# Designing a helical minibinder against flavodoxin

The target was a bacterial flavodoxin, a small electron-transfer protein. The site was a stretch of its surface where two helices, a strand and neighbouring loops present a mixture of nonpolar and charged groups.

Target sequence: MKNIAIFYASSTGNTKAIAEQLSKNLDGIKEYNIKLTGCEYMRDYENLILGISTWEDGKMQEDWEKSWEEFSRIDFKNKKVAIFGLGNQKKYKNNFLDAMGKLYKQLIKANAQVIGFTSTIGYEFEKSEAVIENSFVGLALDLENKEDNLKKIEEWTTILKREFK

Starting minibinder, 70 residues: QPPRSGSERRAEREEERELLELMLQNFQQAYAETVAELAAGEGDEAQLRREIAAQAQYIARTEERLRALQ

In silico complex, binder last:
């Protein structure tokens, strides 16, 4: 069995629910709430899933903000990391998933092998910091499309099962 | 906010270059791993070839962006 864990922060429970669904699809892998544990346990995993919501005009979720210095000191060399982001593409169409883009940039600076890019086809946002050449740097989930999110989670976990070490 | 100074602009370009170089290394490693899997006959060949094609595209575009910063 691969050494995989999910690390997330959640203000309203929506990101937590996504983490629970991902864990279920990946045979019950461990979930860590950063608010409760900080980031230190990330060092123990070869494969990580990080979950973050974007608020307002691209603002990072508050527990991620509080943990950012600790997170930024972690070296992700030889680790595979996949990211999921939750936002609202219609309400905040110029900042869709910007916090996921910020995670990506820090993970790259920290030597992570980032995996799990997804297509932007079918989305209606205007601008996103989480997009590189028409691809999201992770799984893009929309708070207003819960049924569609389930399909995307299923497809994404199939990909991750192949790509994780 | 005052206009960016020449030293600030140089620092921003150097930071972008460093990020793009790390991104390029990321894509190159993924490309090499996927090519090795294909050569070993592991996994789904059609899917591995699609992944290789995507990674090659990311590599080429990242190299183009790096050249534009020179």
């Amino acid at each position: 069995m691969k050494n995989i864990a999910i690390f997330y922060a959640s203000s309203t429970g929506n990101t937590k629910a996504i983490a629970e669904q991902l864990s279920k699809n990946l045979d019950g892998i461990k979930e860590y709430n950063i608010k409760l544990t900080g980031c230190e346990y990330m060092r123990d995993y070869e494969n990580l899933i990080l979950g973050i919501s974007t608020w307002e005009d691209g603002k990072m979720q508050e527990d991620w903000e509080k943990s950012w210095e600790e997170f930024s000191r972690i070296d992700f060399k030889n680790k595979k990391v996949a990211i999921f982001g939750l936002g609202n593409q219609k309400k905040y169409k110029n900042n869709f998933l910007d916090a996921m883009g910020k995670l990506y940039k820090q993970l790259i600076k920290a030597n992570a092998q980032v995996i799990g890019f997804t297509s932007t086809i079918g989305y209606e946002f205007e601008k996103s910091e989480a997009v590189i050449e028409n691809s999201f740097v992770g799984l893009a989930l929309d708070l207003e499309n819960k049924e569609d999110n389930l399909k995307k989670i299923e497809e994404w976990t199939t990909i991750l099962k192949r790509e994780f070490k | 906010q005052p206009p960016r100074s020449g030293s600030e602009r140089r620092a921003e370009r150097e930071e972008e270059r460093e990020l793009l170089e790390l991104m390029l290394q990321n894509f190159q490693q993924a490309y090499a791993e996927t090519v090795a899997e294909l050569a070993a006959g592991e996994g789904d060949e059609a899917q591995l070839r699609r992944e290789i094609a995507a990674q090659a595209q990311y590599i080429a575009r990242t190299e183009e962006r790096l050249r534009a910063l020179q």

All structures and effects on binding described here came from computation rather than experiment. Each trial altered the current lead, the best design up to that point, and was judged against it. Substitutions, always in the binder, were carried forward only when they produced a new lead.

## The first helix and the surface around target Ile108

Trial 1 made Glu15→Tyr in the binder's first helix, and predicted binding was weaker. Glu15 had formed a salt bridge with target Lys109, a pairing that neutral tyrosine cannot reproduce. The variant could not be placed reliably on the target, so its contacts were unknown.

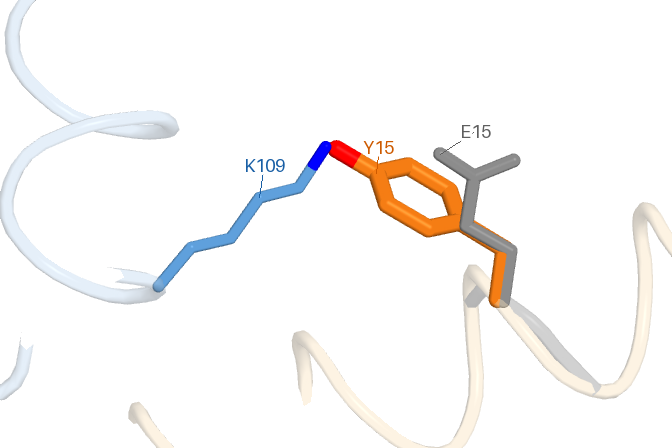
Glu15→Tyr overlaid on the earlier pose near target Lys109, with the old side chain gray, the new one orange and target residues blue. The close-ups each come from a single predicted structure, whose polar contacts are dashed; the discussion ignores those that don't recur across predictions.

Trial 2 combined Glu15→Ala with Leu19→Gly and was predicted to diminish binding. Leu19, one turn along, had rested against target Lys105 and Ile108. No dependable complex emerged, and the missing charge, the lost packing or glycine's tendency to loosen helices could each have contributed.

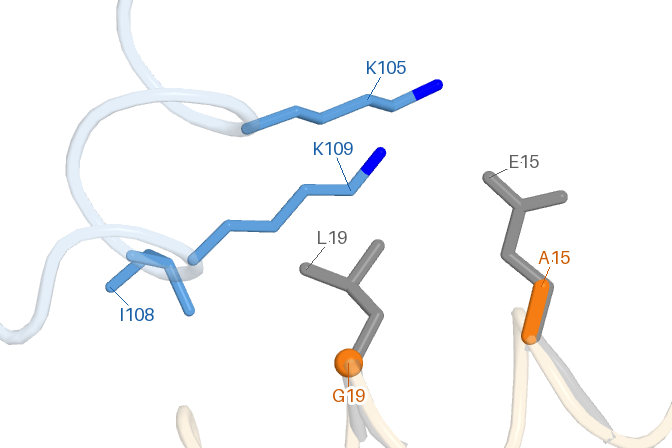
Glu15→Ala and Leu19→Gly on the earlier pose, beside target Lys105, Ile108 and Lys109.

In trial 3, Met23→Phe weakened predicted binding. Methionine had packed against target Tyr104 and Ile108. A rigid ring may fit there less readily than a flexible chain, although the variant's placement was uncertain.

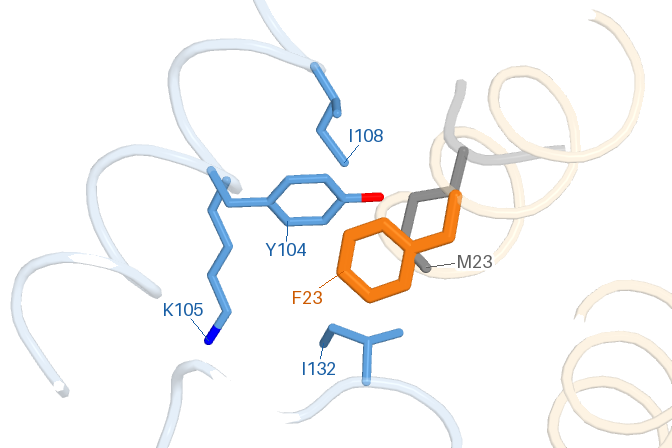
Met23→Phe with target Tyr104, Lys105, Ile108 and Ile132.

Trial 4 made Glu15→Ala alone, and predicted binding was weaker, with no well-defined complex. Because alanine suits helices, loss of the salt bridge to target Lys109 was a likelier cause than damage to the fold.

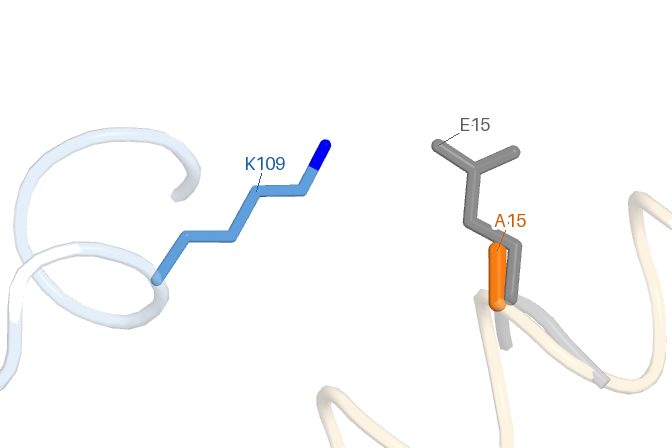
Glu15→Ala on the earlier pose, near target Lys109.

Leu19→Ser, in trial 5, was predicted to diminish binding. The binder's position was unresolved, but small, polar serine probably could not replace leucine's packing against target Ile108 and Lys105.

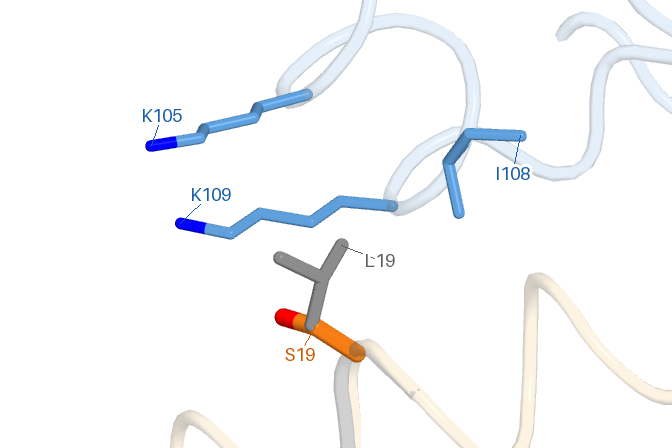
Leu19→Ser on the earlier pose, with target Lys105, Ile108 and Lys109.

## The first helix near target Lys80 and Gln113

Trial 6 introduced Glu33→Lys farther along the helix, and predicted binding was weaker. Glutamate had paired with Lys80 on a target strand. Losing that salt bridge without a compensating contact may explain the result, though no trustworthy structure was obtained.

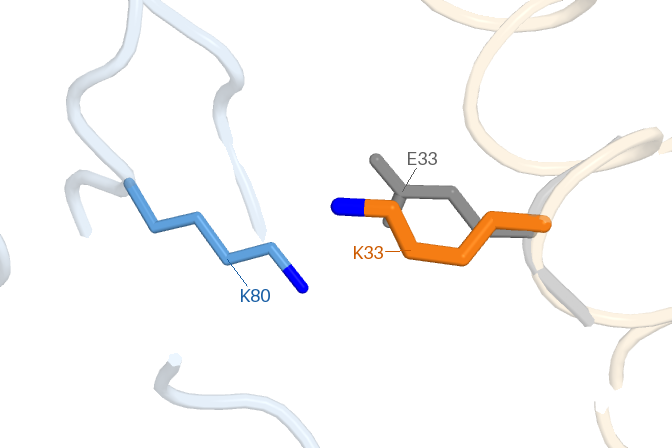
Glu33→Lys on the earlier pose, near target Lys80.

In trial 7, Asn26→Val weakened predicted binding and left the docking uncertain. Asn26 had packed against target Ile108 and Gln113 and hydrogen-bonded to the backbone of target Ala112 and Val114, while its own backbone bonded to Gln113. Valine lacks a side-chain amide and presumably could not hold this loop in the same way.

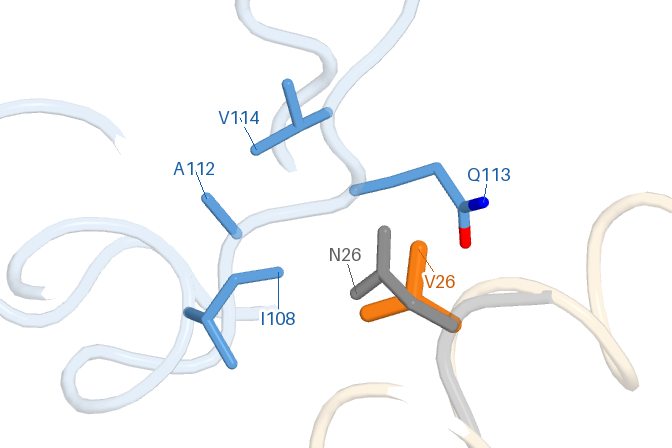
Asn26→Val on the earlier pose, with target Ile108, Ala112, Gln113 and Val114.

Trial 8 paired Glu15→Pro with Glu33→Met, and predicted binding was weaker. The acids that had bridged to target Lys109 and Lys80 were both gone, and proline can disrupt a helix. Without a reliable complex, these causes remained conjecture.

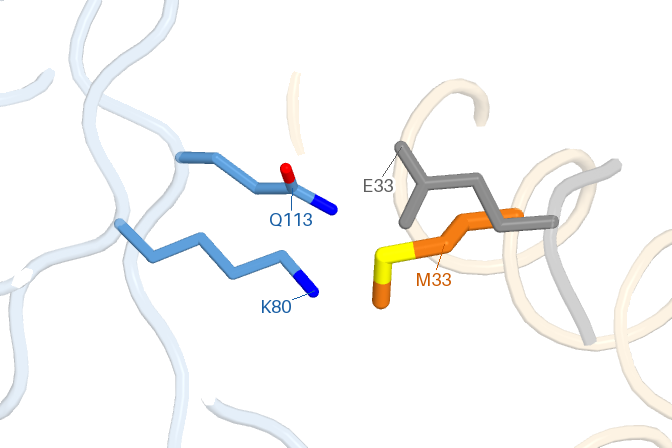
Glu33→Met with target Lys80 and Gln113.

## Along the first helix, from target Ile108 to Glu163

Trial 9 made Glu37→Trp, late in the first helix, and predicted binding was much stronger. Glutamate had made no consistent contact, whereas tryptophan lay against Glu163 on a target helix. The broad ring probably added buried surface, and removing an acid near Glu163 may also have helped. Although binder Gln47 lost its hydrogen bond to target Arg162, this variant became the current lead.

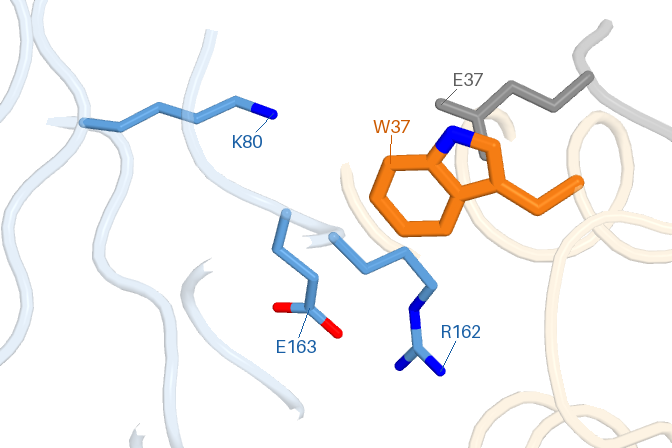
Glu37→Trp with target Lys80, Arg162 and Glu163.

Leu22→Glu, in trial 10, was predicted to diminish binding greatly. Leucine had leaned on target Ile108, and the variant found no convincing orientation. Burying a carboxylate against that nonpolar side chain would probably be costly.

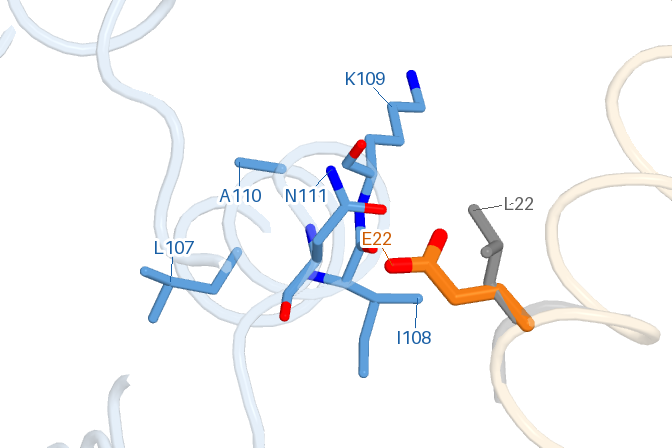
Leu22→Glu on the earlier pose, beside target residues Leu107 through Asn111.

Trial 11 combined Asn26→Tyr and Glu33→Trp, and predicted binding was far weaker. Bulky rings replaced both the amide that bonded to target Ala112 and Val114 and the acid that paired with target Lys80. Crowding or lost polar contacts could have been responsible, but the complex was too uncertain to tell.

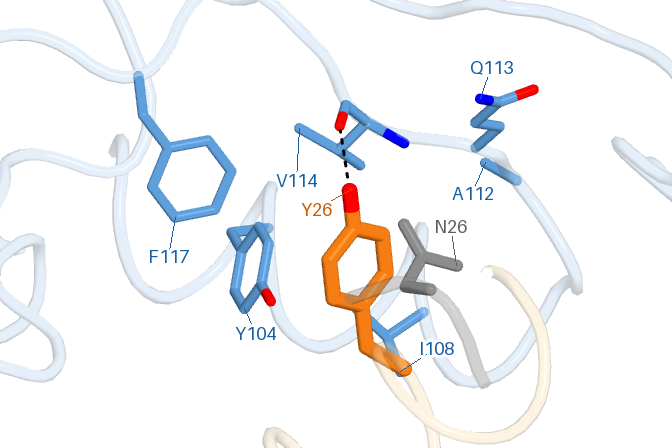
Asn26→Tyr with target Tyr104, Ile108, Ala112, Gln113, Val114 and Phe117.

In trial 12, Leu19→Lys with Trp37→Val sharply weakened predicted binding and gave no reliable placement. One substitution put a charge where leucine had met target Lys105 and Ile108, and the other removed the ring lying on target Glu163. Either could have done harm.

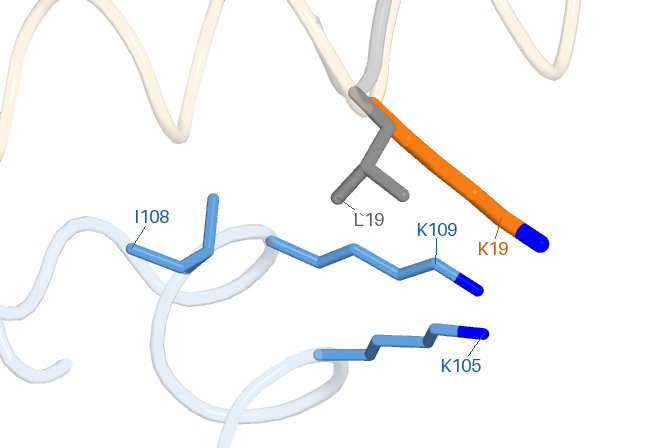
Leu19→Lys on the earlier pose, with target Lys105, Ile108 and Lys109.

Trial 13 combined Ala30→Met with Glu33→Arg and was predicted to boost binding. Alanine had only grazed target Gln113, whereas methionine reached target Phe117. Arginine gave up the salt bridge to target Lys80 and sat near that like charge, but it packed against Gln113 and bridged to target Glu163.

Elsewhere, binder Asn26 gained a hydrogen bond to target Gln113, binder Trp37 met target Arg162, and binder Glu42 paired with target Lys165. Binder Gln29 left Gln113, and binder Glu51 no longer lay close to the like charge of Glu163. The gains apparently outweighed the losses, though neither substitution could be credited alone. Both joined Trp37 in the current lead.

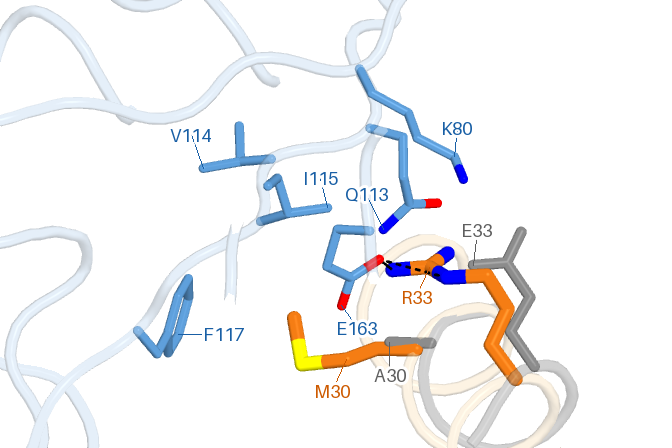
Ala30→Met and Glu33→Arg with target Lys80, Gln113, Val114, Ile115, Phe117 and Glu163.

## Both helices and the connecting loop

Trial 14 made Glu42→Asp in the binder's loop and Tyr58→Arg in its second helix, and predicted binding was weaker. Aspartate kept the salt bridge to target Lys165. Arginine kept tyrosine's packing with target Phe117 and Glu133 and its hydrogen bond to target Ser135, but no longer packed against that serine.

Binder Phe27 shifted from target Ile132 to Glu133, and binder Met30 lost Phe117. The reduced nonpolar packing may have outweighed a new hydrogen bond from binder Arg33 to target Gln113 and a new salt bridge from binder Arg65 to Glu133.

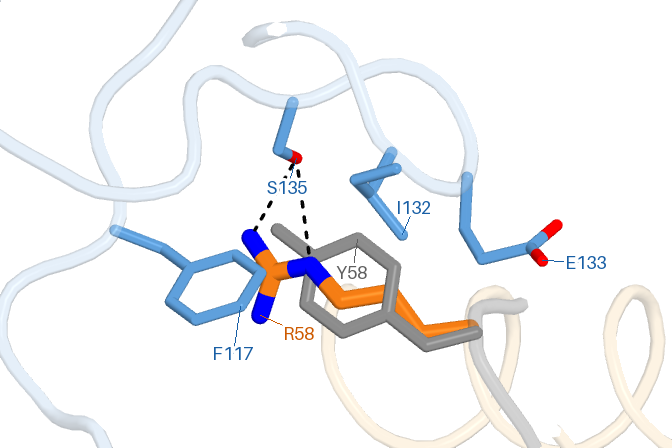
Tyr58→Arg with target Phe117, Ile132, Glu133 and Ser135.

Trial 15 paired Thr34→Tyr, in the first helix, with Tyr58→Arg, and predicted binding was much weaker. Threonine had lacked a stable contact, while Tyr34 packed against and hydrogen-bonded to target Glu163. Arg58 behaved as before, and the new links from binder Arg33 and Arg65 recurred. However, binder Asn26 lost its hydrogen bonds to target Gln113 and binder Phe27 lost target Ile132, suggesting that the first helix sat less well.

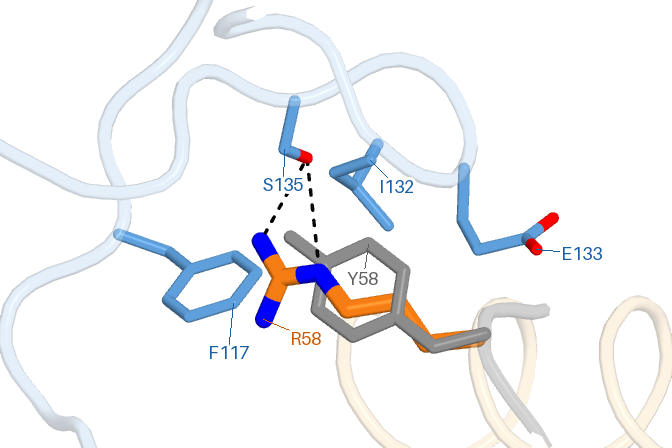
Tyr58→Arg beside target Phe117, Ile132, Glu133 and Ser135.

In trial 16, Asn26→Leu with Arg33→Tyr was predicted to diminish binding severely, and no credible complex resulted. Leucine's side chain cannot hydrogen-bond to the target loop around Gln113, and tyrosine cannot form arginine's salt bridge to target Glu163. Both losses plausibly mattered.

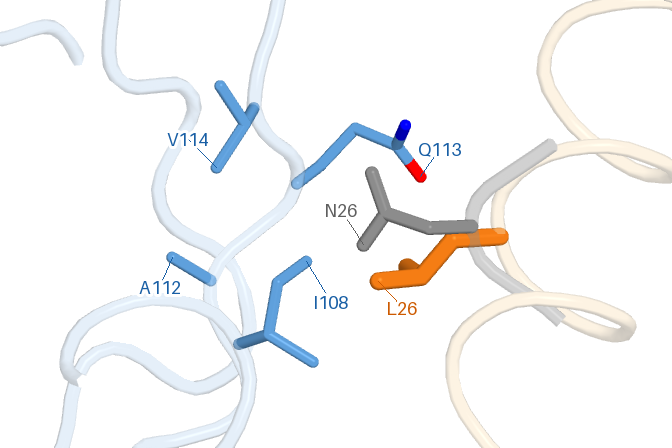
Asn26→Leu on the earlier pose, with target Ile108, Ala112, Gln113 and Val114.

Trial 17 made Thr34→Tyr alone, and predicted binding was far weaker. Tyrosine again engaged target Glu163, binder Met30 gained packing with target Gln113 and Ile115, and binder Gln47 regained its bond to target Arg162. Yet binder Asn26 lost hydrogen bonds to Gln113 and to the backbone of target Val114. Both Tyr34 variants thus disturbed Asn26, suggesting that its bonds were worth more than the added contacts.

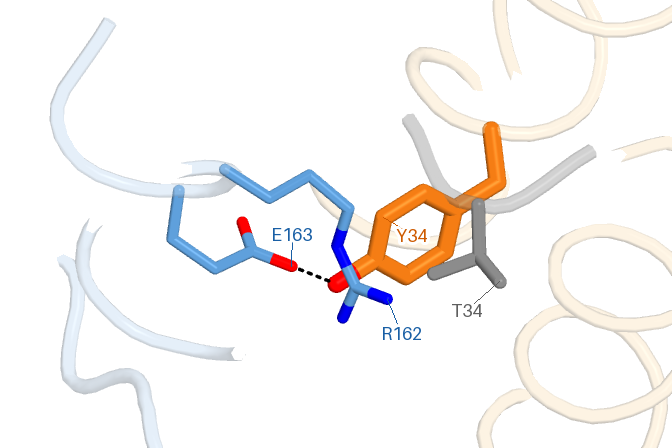
Thr34→Tyr with target Arg162 and Glu163.

## The interface as a whole

The best design came from trial 13 and carried Ala30→Met, Glu33→Arg and Glu37→Trp. Its predicted binding was much stronger than that of the starting design, and its interface was modelled with confidence.

Final sequence: QPPRSGSERRAEREEERELLELMLQNFQQMYARTVAWLAAGEGDEAQLRREIAAQAQYIARTEERLRALQ

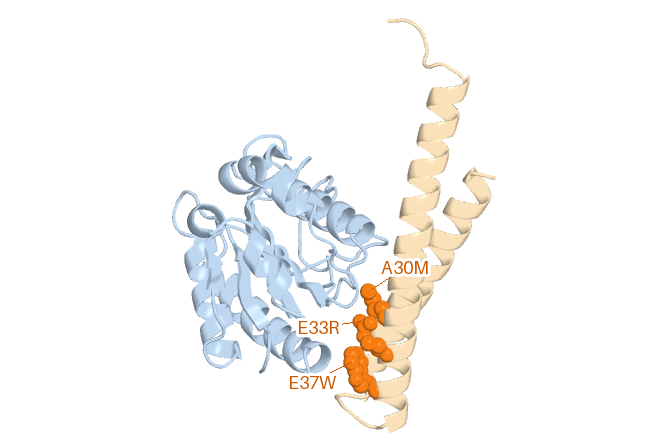
The final complex, with the target pale blue, the binder pale orange and side chains that differ from the start as orange spheres.

The predictions favored a binder whose first helix covers target Ile108 with aliphatic side chains, namely Leu19, Leu22 and Met23, and holds the target loop from Ala112 to Val114 through the small amide of Asn26. They favored a large aromatic at binder position 37, against target Arg162 and Glu163. They also favored the pair Met30 and Arg33, a long nonpolar chain reaching target Phe117 and a long cation reaching Glu163.

Binder Phe27 and Tyr58 added aromatic packing around Phe117, while binder Glu42, Glu51 and Arg61 formed salt bridges with target Lys165, Arg162 and Glu133, respectively, although none of these was varied alone. Glutamate was preferred at binder position 15 in the starting design, but its salt bridge was absent from the final interface.

In the binder, the predictions argued against small or charged replacements for Leu19 or Leu22, phenylalanine at 23, tyrosine at 34, and changes that sacrifice the hydrogen bonds of Asn26, even in exchange for new contacts.